# Nanobody variants against a Csx3 family protein

The target is a CRISPR-associated protein of the Csx3 family.

Target sequence: MKEDVLFELEEKEKYTILSFRMEKNLVPSALYNLSPPNVNTRKGLILNGRGPIWLYAFLVHFYHPTPFLAVYDPRVGAVVIASHVPEFRPGDVLDIYLGEG

Starting nanobody, numbered sequentially rather than by an antibody scheme: EVQLVESGGGVVQPGRSLRLSCAASGFSLDLFRMHWVRQAPGKGLEWIGNIRYEGKTNYNPSLKSLVTISRDDSTNTLYLQMNSLRAEDTAIYYCARSTALYSRDISNMQYWGKGTLVTVSS

All structures and effects on binding are computed predictions, not measurements.

## 1. D30G/R97K

The predicted effect of D30G/R97K on binding is strongly negative, and the starting design remains the current lead. In that design, binder Asp30 in CDR1 forms a salt bridge with target Lys14, and binder Arg97 in CDR3 pairs with target Asp92. The variant cannot be placed reliably, so its contacts are unknown. Glycine removes a charge and lysine shortens the reach of another, and either could contribute.

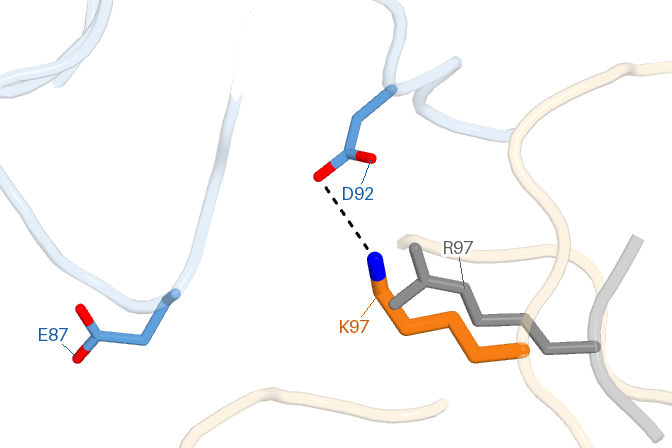
R97K beside target Glu87 and Asp92, with the old side chain gray, the new one orange and target residues blue. Only one of the repeated predictions is pictured each time, with dashes for its possible hydrogen bonds; only those that persist from model to model count as bonds in the text.

## 2. F32I/R33N

The binder bearing F32I/R33N is predicted to engage the target far less tightly than the current lead does, and is dropped. In the lead's CDR1, Phe32 rests against target Phe88, Val93 and Leu94, while Arg33 forms a salt bridge with target Asp95. No dependable binding geometry emerges for the variant. Isoleucine lacks the broad aromatic face and asparagine is short and neutral, but their effects cannot be separated.

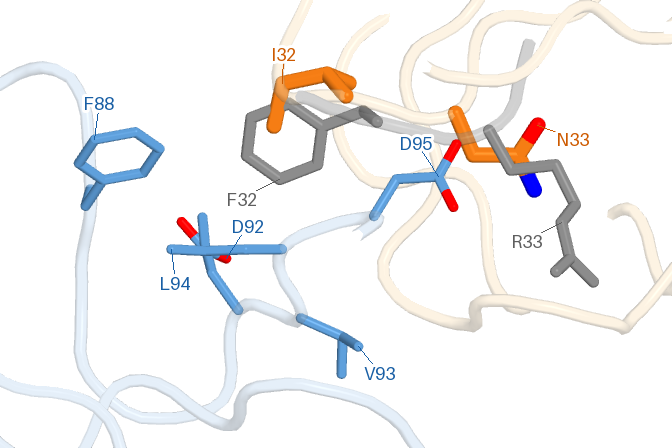
F32I/R33N with target Phe88 and Asp92 through Asp95.

## 3. R33K/Y53F

R33K/Y53F is expected to weaken binding and is not kept. Both binder positions meet target Asp95 in the current lead, Arg33 through its salt bridge and Tyr53 of CDR2 through a backbone hydrogen bond. Tyr53 also lies against target Asp95 and Tyr97. Although the edits preserve the positive charge and the aromatic ring, the variant's placement is uncertain, leaving the cause unresolved.

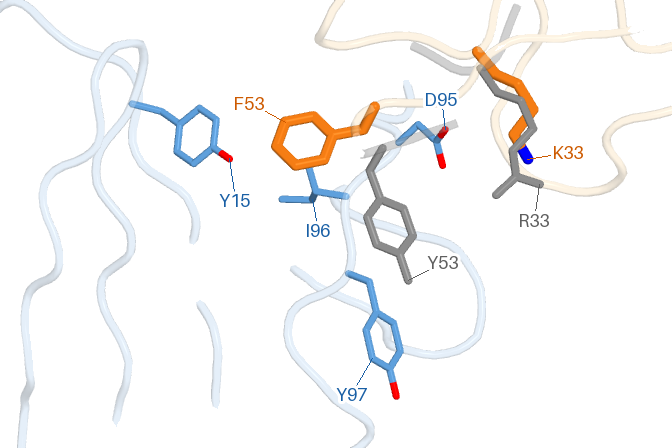
R33K/Y53F with target Tyr15, Asp95, Ile96 and Tyr97.

## 4. R33N/R97Q

The binder receives R33N/R97Q. The modelled outcome for binding is a steep decline, so the current lead stands. Neutral amides replace the arginines that pair with target Asp95 and Asp92. The new contacts cannot be established, but withdrawing this much positive charge from an acidic stretch is a plausible cause.

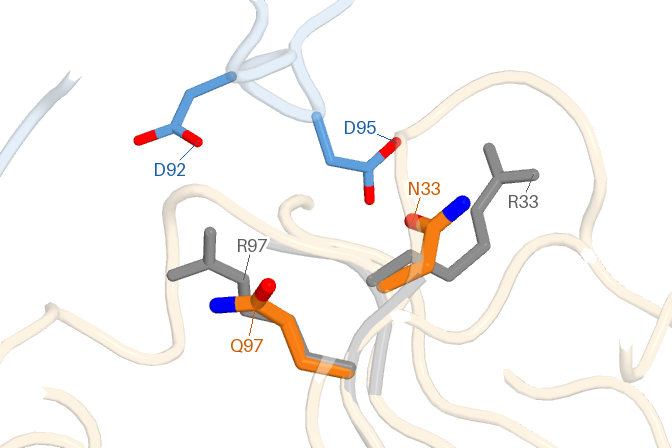
R33N/R97Q laid onto the earlier design's pose, with target Asp92 and Asp95.

## 5. S28P

The computed effect of S28P on binding is positive, and this variant becomes the current lead. Binder Ser28 in CDR1 hydrogen-bonds to target Lys14, whereas Pro28 sits against target Glu87 and Phe88. Contact between the proline ring and this target loop may be worth more than the polar bond, and proline may also stiffen CDR1.

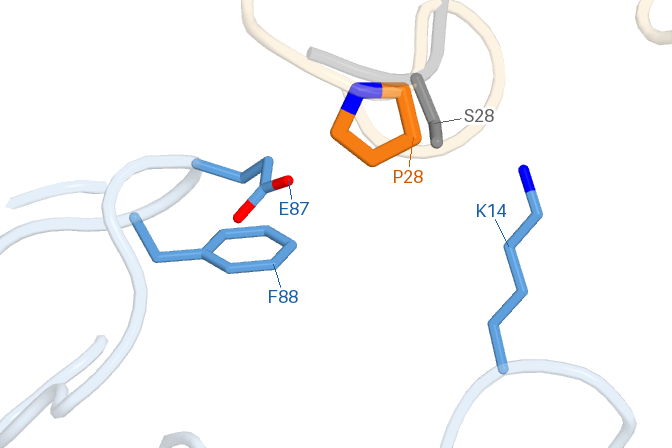
S28P with target Lys14, Glu87 and Phe88.

## 6. G55D/L101P

With G55D/L101P, the binder is predicted to hold the target more tightly than the current lead does, and both edits are carried forward. Binder position 55 in CDR2 makes no persistent target contact as either residue. In CDR3, Leu101 only grazes target Arg75 and Val76, while Pro101 settles against Val76. A compact, rigid ring may fit better here, although an indirect contribution from G55D cannot be excluded.

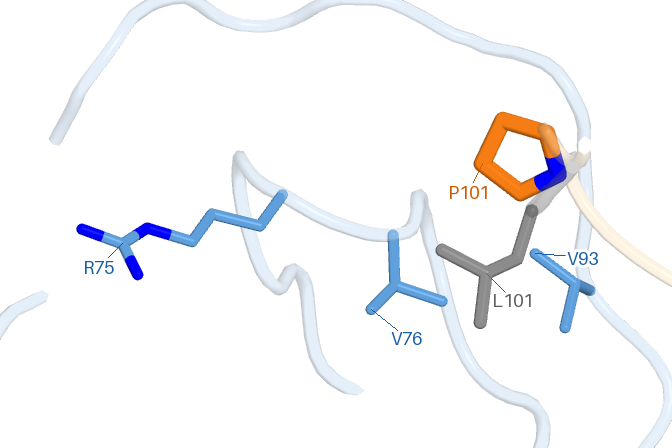
L101P with target Arg75, Val76 and Val93.

## 7. P28S

P28S is expected to weaken binding, so proline stays. Binder Pro28 contacts target Phe88, whereas the restored serine lies against target Lys14. Nearby, binder Leu31 gains contact with target Lys14, and binder Phe32 loses contact with target Asp92. The reversal agrees with variant 5 and supports the value of a proline beside the target's aromatic ring.

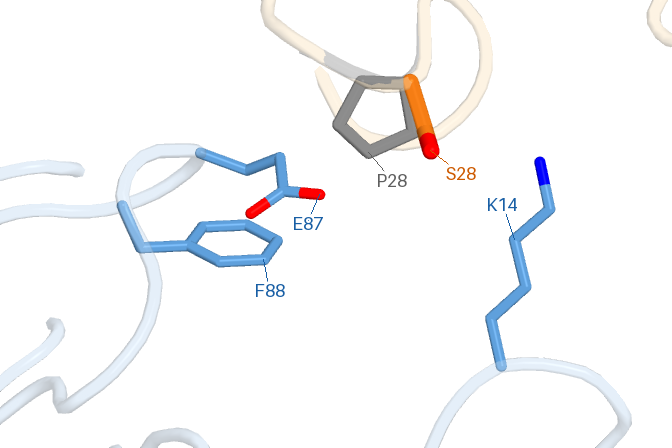
P28S with target Lys14, Glu87 and Phe88.

## 8. R33A/T99D

R33A/T99D is introduced into the binder. The predicted outcome for binding is an improvement, making this the current lead. Binder Ala33 still touches target Asp95, and the salt bridge passes to binder Arg52 in CDR2, suggesting that the small side chain makes room for it. Binder Pro101 shifts from target Val76 to Val93.

In CDR3, Asp99 makes fuller contact with target Val93 than Thr99 does, but brings a negative charge close to target Asp92. The gain may come despite that repulsion, and neither edit can be credited alone.

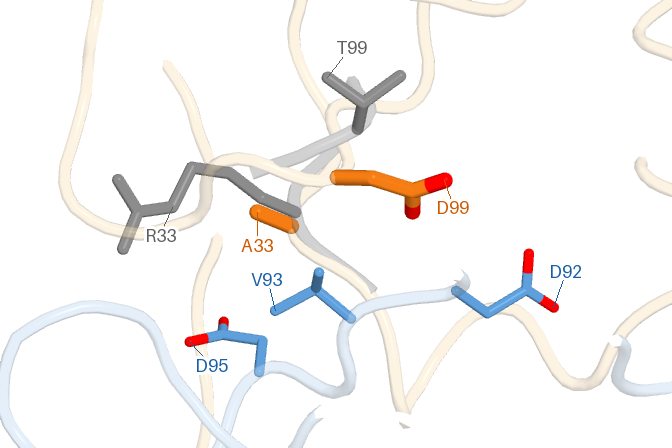
R33A/T99D with target Asp92, Val93 and Asp95.

## 9. Y102V

The modelled effect of Y102V on binding is about neutral, and the current lead keeps its tyrosine. Binder Tyr102 in CDR3 covers target Pro74, Arg75 and Val76, while valine merely brushes Arg75 and Val76. Binder Asp99 also loses both its contact with target Val93 and its proximity to target Asp92. Either the ring's contacts contribute little, or reduced repulsion offsets their loss.

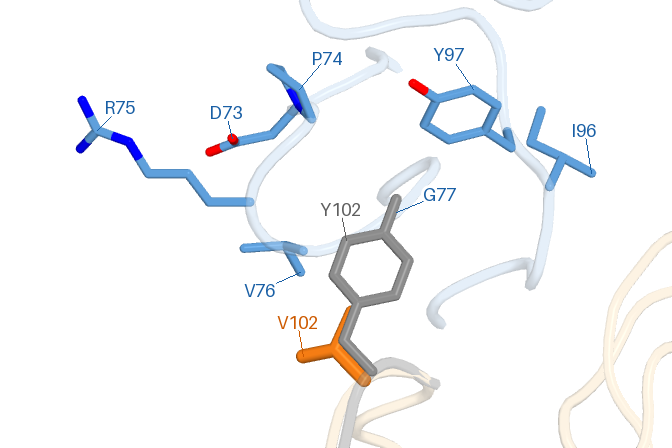
Y102V with target Asp73 through Gly77, Ile96 and Tyr97.

## 10. R52Y/D99I

The binder bearing R52Y/D99I is computed to engage the target less tightly than the current lead does, and is set aside. Binder Tyr52 scarcely reaches target Asp95 and cannot replace the arginine's salt bridge. Ile99 removes the like charge near target Asp92 but only skims target Val93. Binder Ala33 and Tyr102 also lose contact with target Asp95 and Pro74, respectively. The missing salt bridge is a likely cause, though it is not isolated.

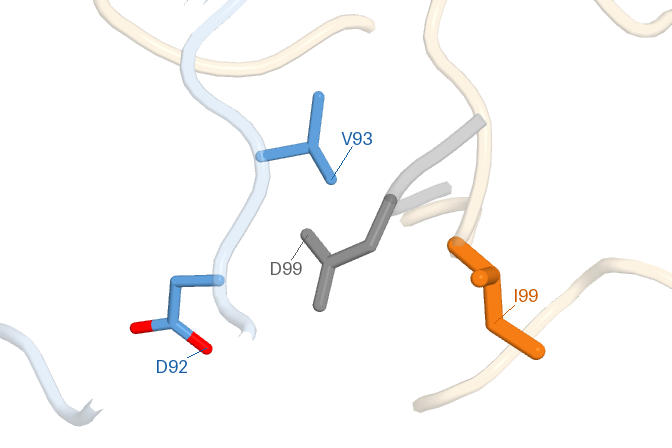
D99I with target Asp92 and Val93.

## 11. R52K/Y53K

The prediction is that R52K/Y53K weakens binding, and neither edit is retained. Binder Lys52 preserves the salt bridge to target Asp95, and Lys53 preserves the backbone hydrogen bond, but the tyrosine's packing against target Asp95 and Tyr97 disappears. Binder Tyr102 trades target Pro74 for Gly77 and a hydrogen bond to the backbone of target Ile96. Because the polar links survive, lost aromatic packing is a reasonable explanation, although lysine may also substitute imperfectly for Arg52.

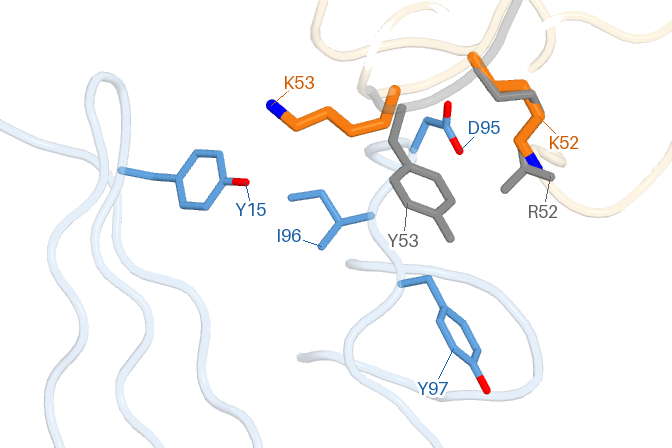
R52K/Y53K with target Tyr15, Asp95, Ile96 and Tyr97.

## 12. F32N/I51H/P101W/Y102W

The edits F32N/I51H/P101W/Y102W span all three CDRs. The computed outcome for binding is a sharp decline, and the current lead is unchanged. In the lead, binder Phe32 contacts target Phe88 and Asp92 through Leu94, while binder Ile51 lightly touches target Asp95. Binder Pro101 meets target Val93 and Asp95, and binder Tyr102 meets target Pro74 through Val76. The variant has no trustworthy docked arrangement. Lost hydrophobic contact and crowding by the tryptophans are both possible causes.

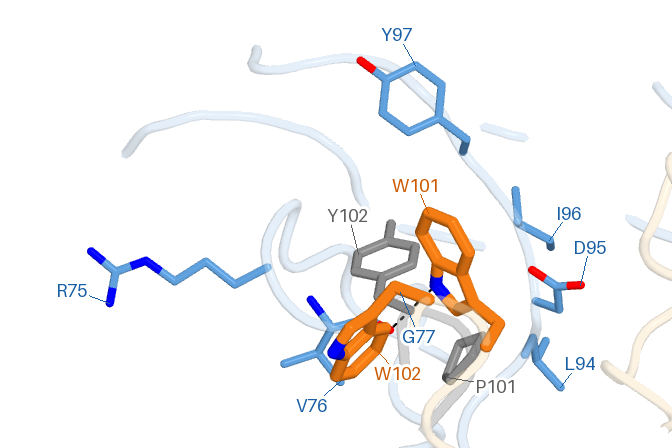
P101W/Y102W with target Arg75 through Gly77 and Leu94 through Tyr97.

## 13. L31Q

The predicted effect of L31Q on binding is negative, so leucine is retained. Binder Gln31 in CDR1 keeps the contacts with target Lys14 and Tyr15 and the backbone-to-backbone hydrogen bond with target Asp95, but loses target Phe88. A new hydrogen bond from binder Tyr102 to the backbone of target Ile96 apparently fails to compensate. The aromatic surface probably suits a nonpolar side chain better than an amide.

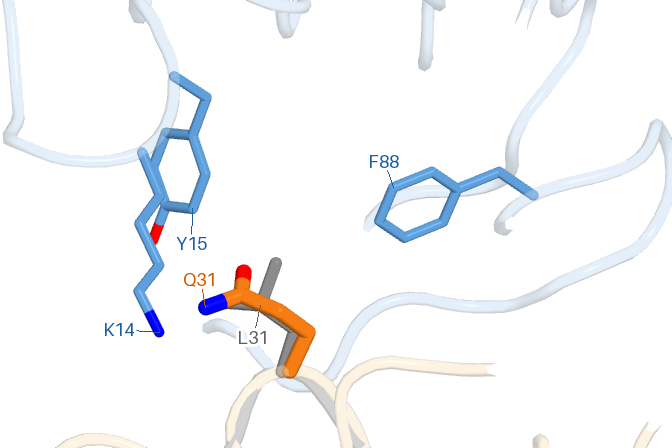
L31Q with target Lys14, Tyr15 and Phe88.

## 14. P101H

The binder bearing P101H is modelled as engaging the target far less tightly than the current lead does, and is discarded. Binder Pro101 nestles against target Val93 and Asp95, whereas histidine contacts target Val76 instead. Binder Tyr102 also loses target Pro74. The larger, more polar ring may fit poorly beside the target strand, and removing proline may loosen CDR3.

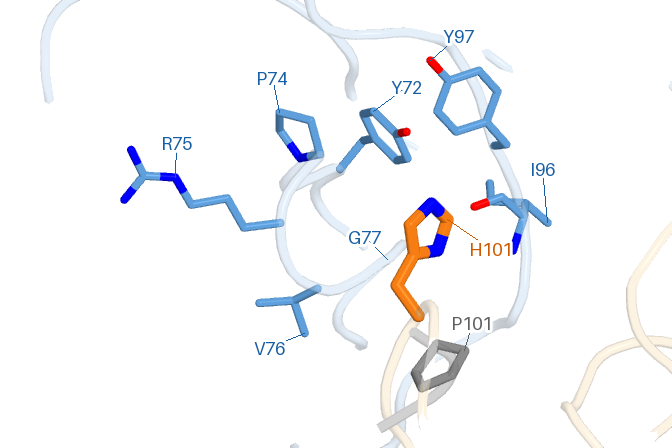
P101H with nearby target residues, including Pro74, Arg75, Val76 and Ile96.

## 15. F27H/A33N

F27H/A33N is expected to weaken binding greatly and is not carried forward. Direct contacts at these CDR1 positions change little: residue 27 remains marginally in touch with target Glu87, and residue 33 stays against target Asp95. Elsewhere, binder Phe32 loses target Asp92, binder Tyr102 loses target Pro74, and binder Pro101 gains target Val76. These shifts do not readily explain so large a decline. Asn33 also appears in variants 2 and 4, but never as the sole edit.

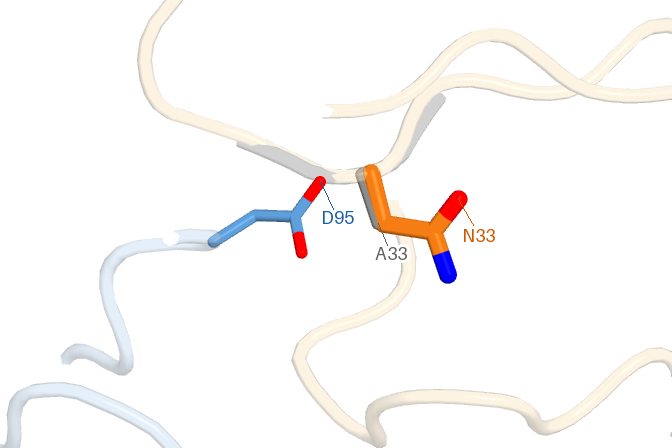
A33N with target Asp95.

## 16. F32K

The binder receives F32K. The predicted outcome for binding is a decline, and phenylalanine stays. Binder Lys32 hydrogen-bonds to the backbone of target Val93 but gives up the ring's packing against target Phe88, Asp92, Val93 and Leu94. Binder Leu31 and Asp99 lose contact with target Phe88 and Val93, respectively, and the salt bridge from binder Arg97 to target Asp92 breaks. The ring thus appears both to cover a largely hydrophobic patch and to position its neighbours.

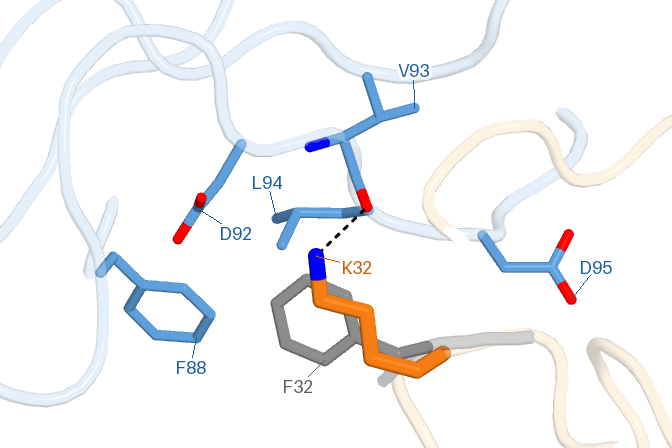
F32K with target Phe88 and Asp92 through Asp95.

## 17. D99T/A100I/D105S/N108H

The computed effect of D99T/A100I/D105S/N108H on binding is positive, and the variant becomes the current lead. Binder Thr99 has only a glancing contact with target Val93, but removes the negative charge beside target Asp92. The other edited CDR3 positions make no lasting target contact before or after, and binder Tyr102 loses target Pro74 and Arg75. Relief of repulsion is plausible, but indirect effects on loop shape could also account for the gain.

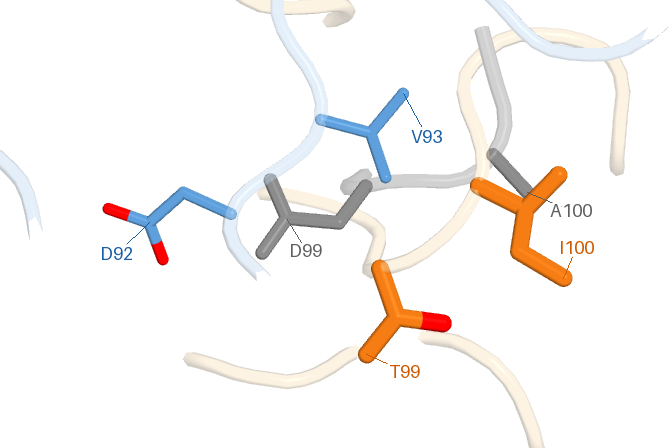
D99T/A100I with target Asp92 and Val93.

## Final design

Variant 17 is the best overall, with far better predicted binding than the starting design. It differs from the start by S28P/R33A/G55D/A100I/L101P/D105S/N108H, position 99 having returned to threonine.

Final sequence: EVQLVESGGGVVQPGRSLRLSCAASGFPLDLFAMHWVRQAPGKGLEWIGNIRYEDKTNYNPSLKSLVTISRDDSTNTLYLQMNSLRAEDTAIYYCARSTIPYSRSISHMQYWGKGTLVTVSS

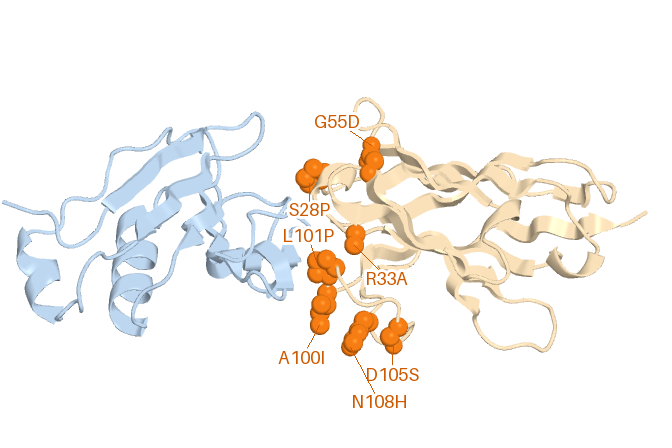
The final complex, with the target pale blue, the binder pale orange and side chains that differ from the start as orange spheres.

## What the target wants from a binder

The predictions favor a nonpolar CDR1 surface around target Phe88 and the strand containing Val93 and Leu94. Binder Pro28, Leu31 and aromatic Phe32 supply it, and each is supported by a single-edit comparison. In CDR3, compact Pro101 against target Val93 and Asp95 is strongly preferred to histidine.

They also favor positive partners for the target's aspartates: binder Arg97 for Asp92 and binder Arg52 for Asp95, with a small Ala33 alongside and an aromatic Tyr53 against target Tyr97. These preferences rest on combined edits and are less certain. The final model also pairs binder Asp30 with target Lys14 and hydrogen-bonds binder Tyr111 to target Arg89. Binder position 102 tolerates valine, while the best residue at 99 remains unsettled.

The predictions argue against serine at binder position 28, polar or charged replacements at 31 and 32, and bulky rings at 101. More tentatively, they disfavor asparagine at 33 and replacement of Arg52, Tyr53 or Arg97.